The target was fimbrial protein Z, a LuxR/UhpA-family transcriptional regulator from Pectobacteriaceae: MLSIKPVNRFTLQQGKKKCIFIIDGSSEGFEEYHESIRTHFYNMASSFIIINNSPNHPPVCIDEKTVLISKSAHINSFYKLLDVVHHHDRRLFSPVRLSKSEYAVFQYWSAGYSAETIADLIGLNKKSVLNSKSRLLNKYGVQDKNSLLLIAKIIFKDSVIEEFDSLPKPATDINISHSLI

The starting design was a 64-residue minibinder: MPFEVFLPDDDEDSIVFLFAAPPRGAEEDLEFYLRLGDRLAERFPGFNVLVVQDGKEPYERNAR

Folding the sequences together gives this model.
């Protein structure tokens, strides 16, 4: 018989109990789901592993405790990832680092802004914005824009540029498609 | 909160799979995570492996 118990914060001892959360990234309501788990279990968690329903890609280190892995990955990729996470001296792969301009382009692009609008907002030309999308795919090692959107959901929950996250977009001038052309 | 995560009190490390089944393909998604849970429990016998589906009791996957 399975026992359902709340997380027992009073019985946790440093280094005795570790939890690895493996979360379906394609779940409806993923953002709220993931944020709730981080809020309640961050100190108990050695890692949050997000399953990406995508073509295969190498595991992607998003931050200190968060890794993205393809649902199509070979089982050995899961074994290796869990070995790394379990042994504290190699918790995670190095997180992907973005330049300030890459971060800004990624944030606006994930909010549905066109390359032309993004270029105007941050003072870049349109070609630079389009090149940033290609660099984002390469830096994260993912093949598709839906993978980038999932990464954006992970990163920008703590975004400091909320006015762009909540702004309505003109229907005729902004391409809501995440294909930046 | 419509989703609750409950962990055992024991000192064993835990792997907790968390997913919400979409209306389409729910049985296929559950089977994937149960099978992955079985493989991870076999490979890492020191972990309690739990598969948690939204709104249902956890599926415990232990080493065989």
């Amino acid at each position: 018989m399975l026992s359902i118990k709340p997380v027992n914060r009073f019985t946790l001892q440093q280094g005795k109990k570790k939890c690895i959360f493996i979360i379906d990234g394609s779940s409806e309501g993923f953002e709220e789901y993931h944020e709730s788990i981080r809020t309640h279990f961050y100190n108990m968690a050695s890692s949050f592993i997000i399953i990406n329903n995508s073509p295969n890609h190498p595991p992607v280190c998003i931050d200190e405790k968060t890794v993205l892995i393809s649902k199509s990955a070979h089982i050995n990729s899961f074994y290796k990832l869990l070995d790394v996470v379990h042994h504290h001296d190699r918790r995670l792969f190095s997180p992907v680092r973005l330049s300030k301009s890459e971060y800004a382009v990624f944030q606006y692009w994930s909010a549905g802004y066109s390359a032309e609008t993004i270029a105007d907002l941050i003072g870049l030309n349109k070609k630079s914005v389009l090149n940033s999308k290609s660099r984002l795919l390469n830096k994260y090692g993912v093949q598709d824009k839906n993978s980038l959107l999932l990464i954006a959901k992970i990163i920008f929950k703590d975004s400091v540029i909320e006015e762009f996250d909540s702004l309505p977009k003109p229907a005729t001038d902004i391409n809501i498609s995440h294909s930046l052309i | 909160m419509p989703f609750e995560v409950f962990l055992p009190d024991d000192d064993e490390d835990s792997i907790v799979f968390l997913f919400a089944a979409p209306p389409r393909g729910a049985e296929e998604d559950l089977e994937f995570y149960l099978r992955l849970g079985d493989r991870l429990a076999e490979r890492f016998p020191g972990f309690n492996v739990l598969v948690v589906q939204d709104g249902k009791e956890p599926y415990e996957r232990n080493a065989r």

The site combined an exposed strand edge with a neighbouring helix. Binder S14, V16 and L18, on the second strand, formed backbone hydrogen bonds along target K18 to D24. The binder's helix lay against the target surface running from K71 to D83, while its N-terminal segment reached target K5, C19, Y33 and F41.

All structures came from modelling, and every effect on binding was predicted from them, not measured. Each variant was compared with the parent sequence, meaning the best design up to that point.

The binder was altered by L36K, in its helix, and its predicted grip loosened. Leucine had rested against target F78, whereas lysine met target I75 in a shifted pose. New contacts elsewhere did not compensate, which suggested that the aromatic ring was better served by a hydrophobic partner than by a charged one.

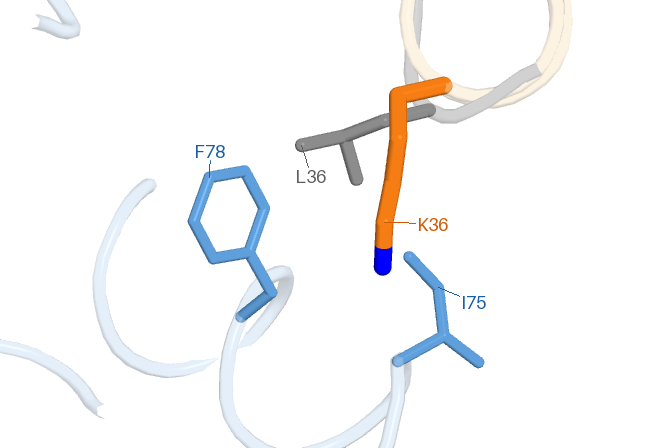
L36K is shown with target I75 and F78, with the old side chain in gray, the new one in orange and target residues in blue. The close-ups each come from a single predicted structure, whose polar contacts are dashed; the text goes by what most predictions agree on, which may be fewer bonds.

Modelling suggested that, upon F32Q, the binder roughly retained its affinity. This helix position had laid its ring against target K71, which glutamine only grazed. The pose moved and other contacts changed, so the ring was either dispensable or compensated for. The substitution was not kept.

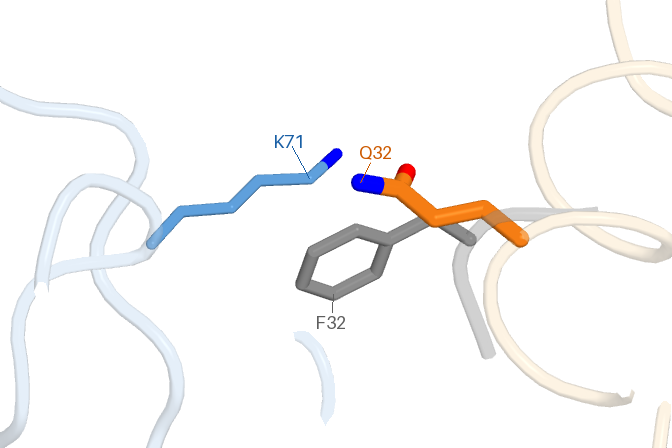
F32Q is shown with target K71.

With E12K, in the loop before the second strand, affinity was predicted to rise. Both side chains merely brushed target K17, but removing a negative charge from the binder's acidic D9 to D13 stretch may have eased repulsion within the loop. Binder D10 gained a backbone hydrogen bond and a salt bridge to target K17, and binder Y33 a hydrogen bond to target D24. The latter two had also appeared in both earlier variants, so they were unlikely to be the whole explanation. E12K entered the parent sequence.

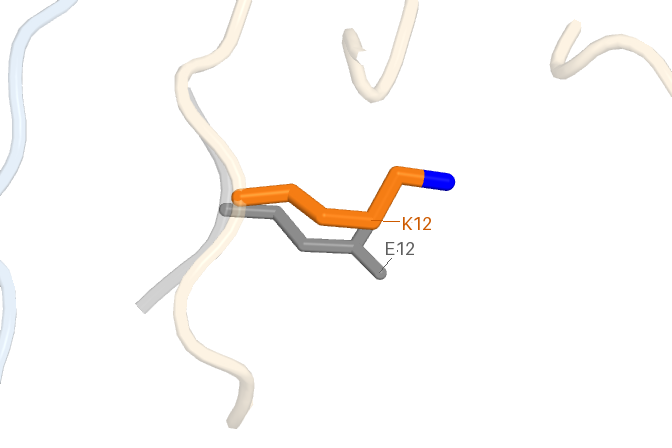
E12K is shown with no target residue near enough to draw.

F47L, in the loop after the helix, was expected to weaken the complex. Phenylalanine had spanned target I20 and H86, linking the strand and helix portions of the site. Leucine kept only H86, and the binder shifted. Hydrophobicity was apparently insufficient without the ring's reach.

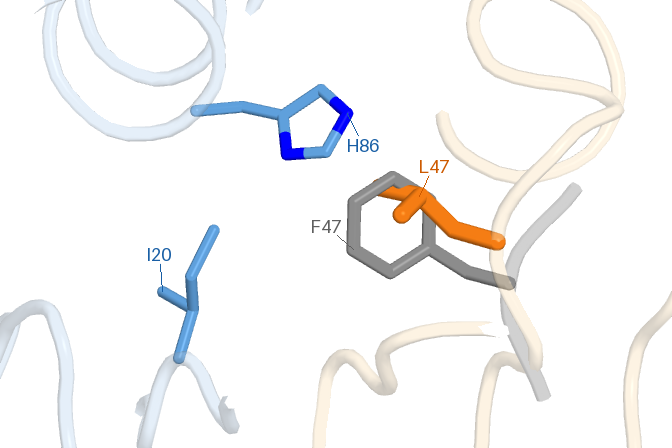
F47L is shown with target I20 and H86.

For the D29L variant, computed binding improved. On the binder's helix, aspartate had formed a salt bridge with target K71 but also sat near the negative charge of target D24. Leucine made little contact with either, and binder E4 picked up target S3. Relief from repulsion plausibly outweighed the lost salt bridge, a reminder to weigh all of a charge's neighbours. The parent sequence now carried E12K/D29L.

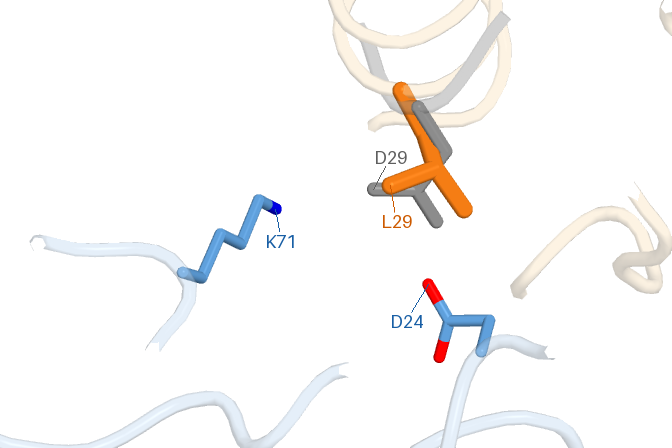
D29L is shown with target D24 and K71.

The substitution F44M, just past the helix, loosened the binder's modelled hold. The ring had covered target Y79, L82 and D83, of which methionine retained only L82. Binder L40 gained target F78, but several other contacts lapsed, including binder I15 with target L82. A flexible chain seemed a poor replacement for a broad, flat surface.

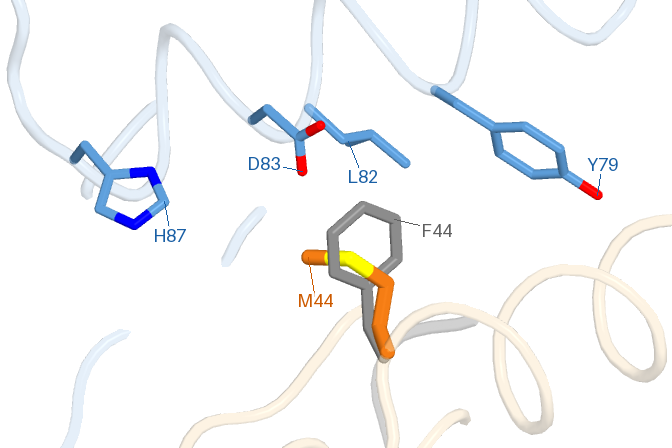
F44M is shown with target Y79, L82, D83 and H87.

Modelling indicated that P2R, near the binder's N terminus, left affinity about the same. Proline had skimmed target M1 and L2. Arginine settled against target M1, and the first residues of the two chains formed a backbone hydrogen bond, while binder E4 lost target S3. Contacts between chain ends may be worth little because such ends are often mobile. Proline stayed.

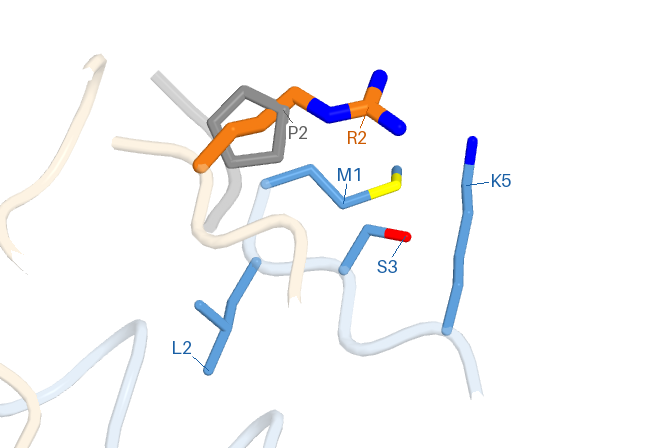
P2R is shown with target M1, L2, S3 and K5.

When the binder carried R43K, at the end of its helix, predicted affinity held steady. Lysine preserved the contact with target Y79 but lost the salt bridge to target D83. That ion pair probably contributed little, as is common where water competes for the charges. Arginine was retained.

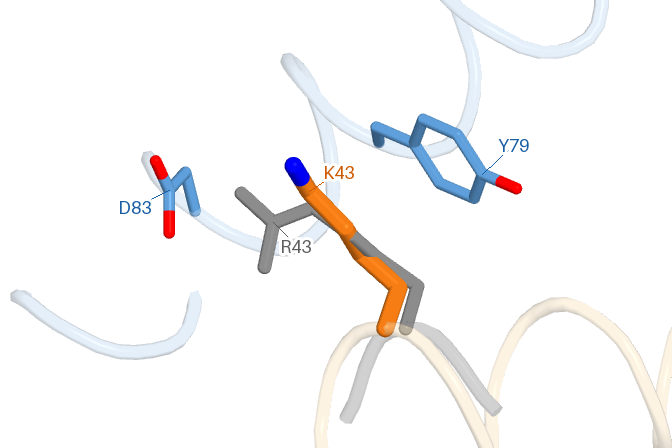
R43K is shown with target Y79 and D83.

S14E, on the second strand, was expected to leave the complex about as stable. The backbone hydrogen bonds to target K18 and I20 survived, and glutamate added packing against target K17 and C19 plus a salt bridge to K17. Binder L7 lost target C19, however, so the gains may have been offset. The parent sequence was unchanged.

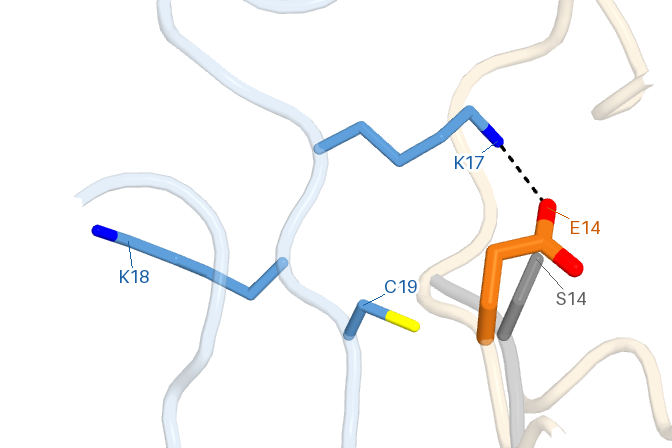
S14E is shown with target K17, K18 and C19.

For the V52Q variant, binding was predicted to improve. This position lay on the binder's third strand, and neither valine nor glutamine touched the target consistently, so the contacts did not explain the gain. The parent sequence became E12K/D29L/V52Q.

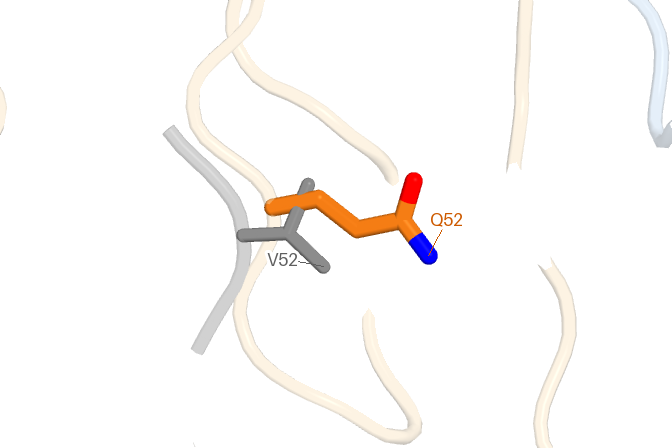
V52Q is shown with no target residue near enough to draw.

Altering the binder by A20H, in the loop after the second strand, kept its computed grip much as it was. Like alanine, histidine touched target S27 and made a backbone hydrogen bond to it. It also reached target Y33, without evident benefit, and was not adopted.

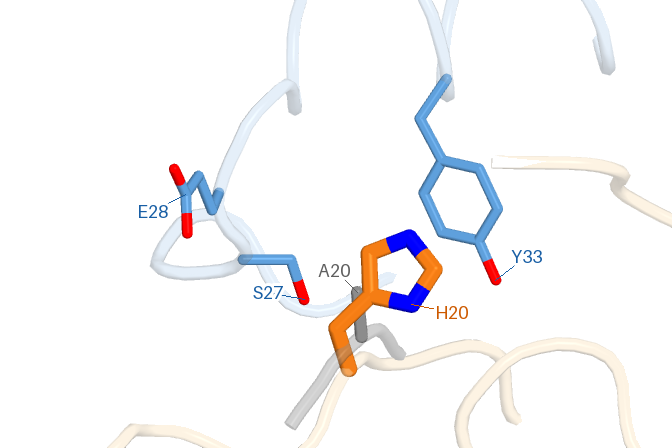
A20H is shown with target S27, E28 and Y33.

Modelling suggested that, upon A20P, the binder lost affinity. Proline also touched target S27 and Y33, but the hydrogen bond to S27 disappeared, as did the contact of binder F19 with target D24. Proline lacks an amide hydrogen and restricts backbone geometry, and either property could explain why it fared worse than histidine.

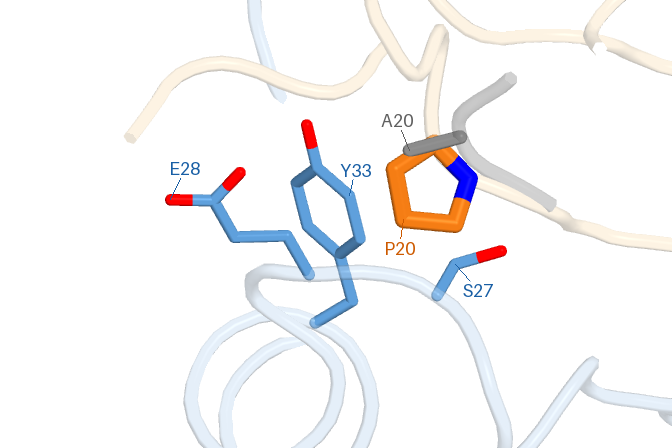
A20P is shown with target S27, E28 and Y33.

With E4I in the binder's N-terminal loop, affinity was expected to hold steady. Isoleucine leaned on target P6, which glutamate had scarcely reached, and binder P58 met target I4. This extra hydrophobic contact was perhaps too peripheral to matter, and the substitution was set aside.

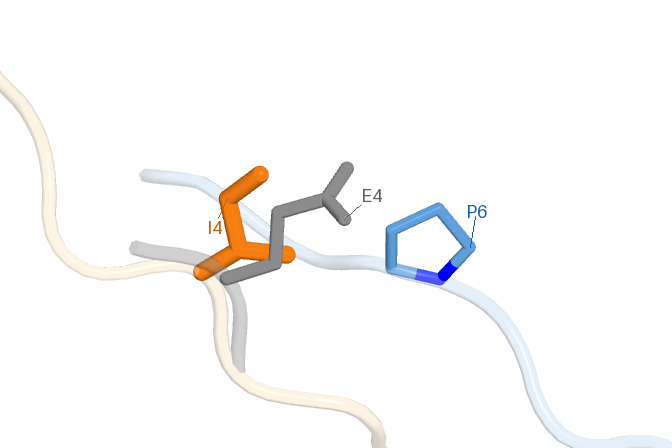
E4I is shown with target P6.

A20L was predicted to leave the strength of the complex essentially unchanged. Leucine kept alanine's contacts with target S27, including the hydrogen bond, and added target Y33. Taken with histidine and proline, it implied that the backbone mattered more here than side-chain size. Alanine remained.

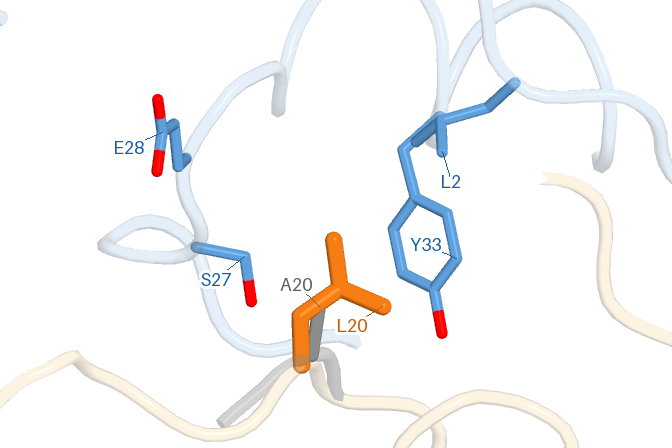
A20L is shown with target L2, S27, E28 and Y33.

For the P8W variant, modelled binding deteriorated sharply. On the binder's first strand, proline had nestled against target L2 and made a backbone hydrogen bond to target K17. Tryptophan lost both interactions, only glancing off K17, and the pose changed. Proline's compact, rigid ring probably set a local shape that the bulky indole could not maintain.

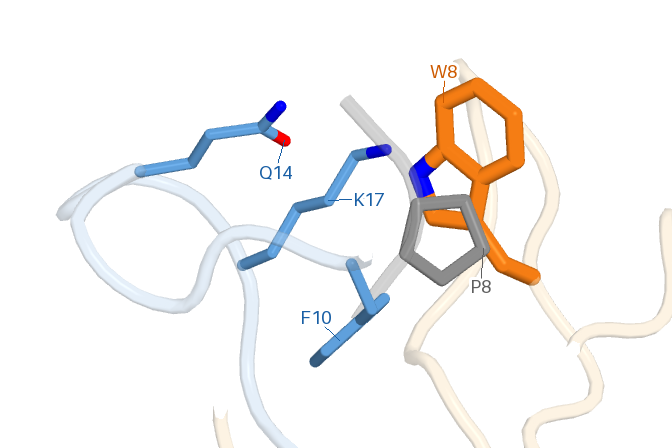
P8W is shown with target F10, Q14 and K17, with the old binder overlaid on the new pose.

The best design overall was E12K/D29L/V52Q, predicted to bind far better than the start through a confidently modelled interface: MPFEVFLPDDDKDSIVFLFAAPPRGAEELLEFYLRLGDRLAERFPGFNVLVQQDGKEPYERNAR

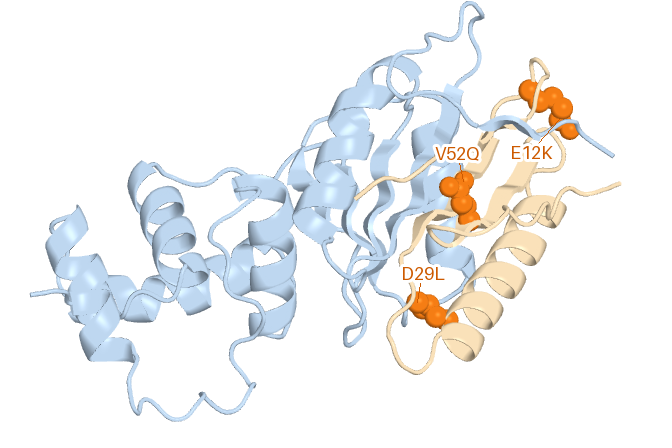
The whole final complex is shown with the target in pale blue, the binder in pale orange and the E12K/D29L/V52Q side chains as orange spheres.

The predictions favored a binder that paired its backbone with the target's strand edge through positions 14, 16 and 18, and covered the adjacent surface with hydrophobic side chains. Among the residues compared, that meant leucine at binder 36 against target F78, phenylalanine at 44 against target Y79 and L82, and phenylalanine at 47 across target I20 and H86. They also favored proline at binder 8 and a residue at 20 that preserved the backbone hydrogen bond to target S27.

The predicted gains came at binder positions with little direct contact: lysine at 12 in the acidic loop, uncharged leucine at 29 near target D24, and, for unclear reasons, glutamine at 52. Binder positions 2, 4, 14, 32 and 43 tolerated the substitutions tried, and added contacts alone did not ensure better predicted binding. The choices to avoid in the binder were an acid beside target D24, lysine at 36, smaller non-aromatic residues at 44 or 47, proline at 20 and a bulky replacement at 8.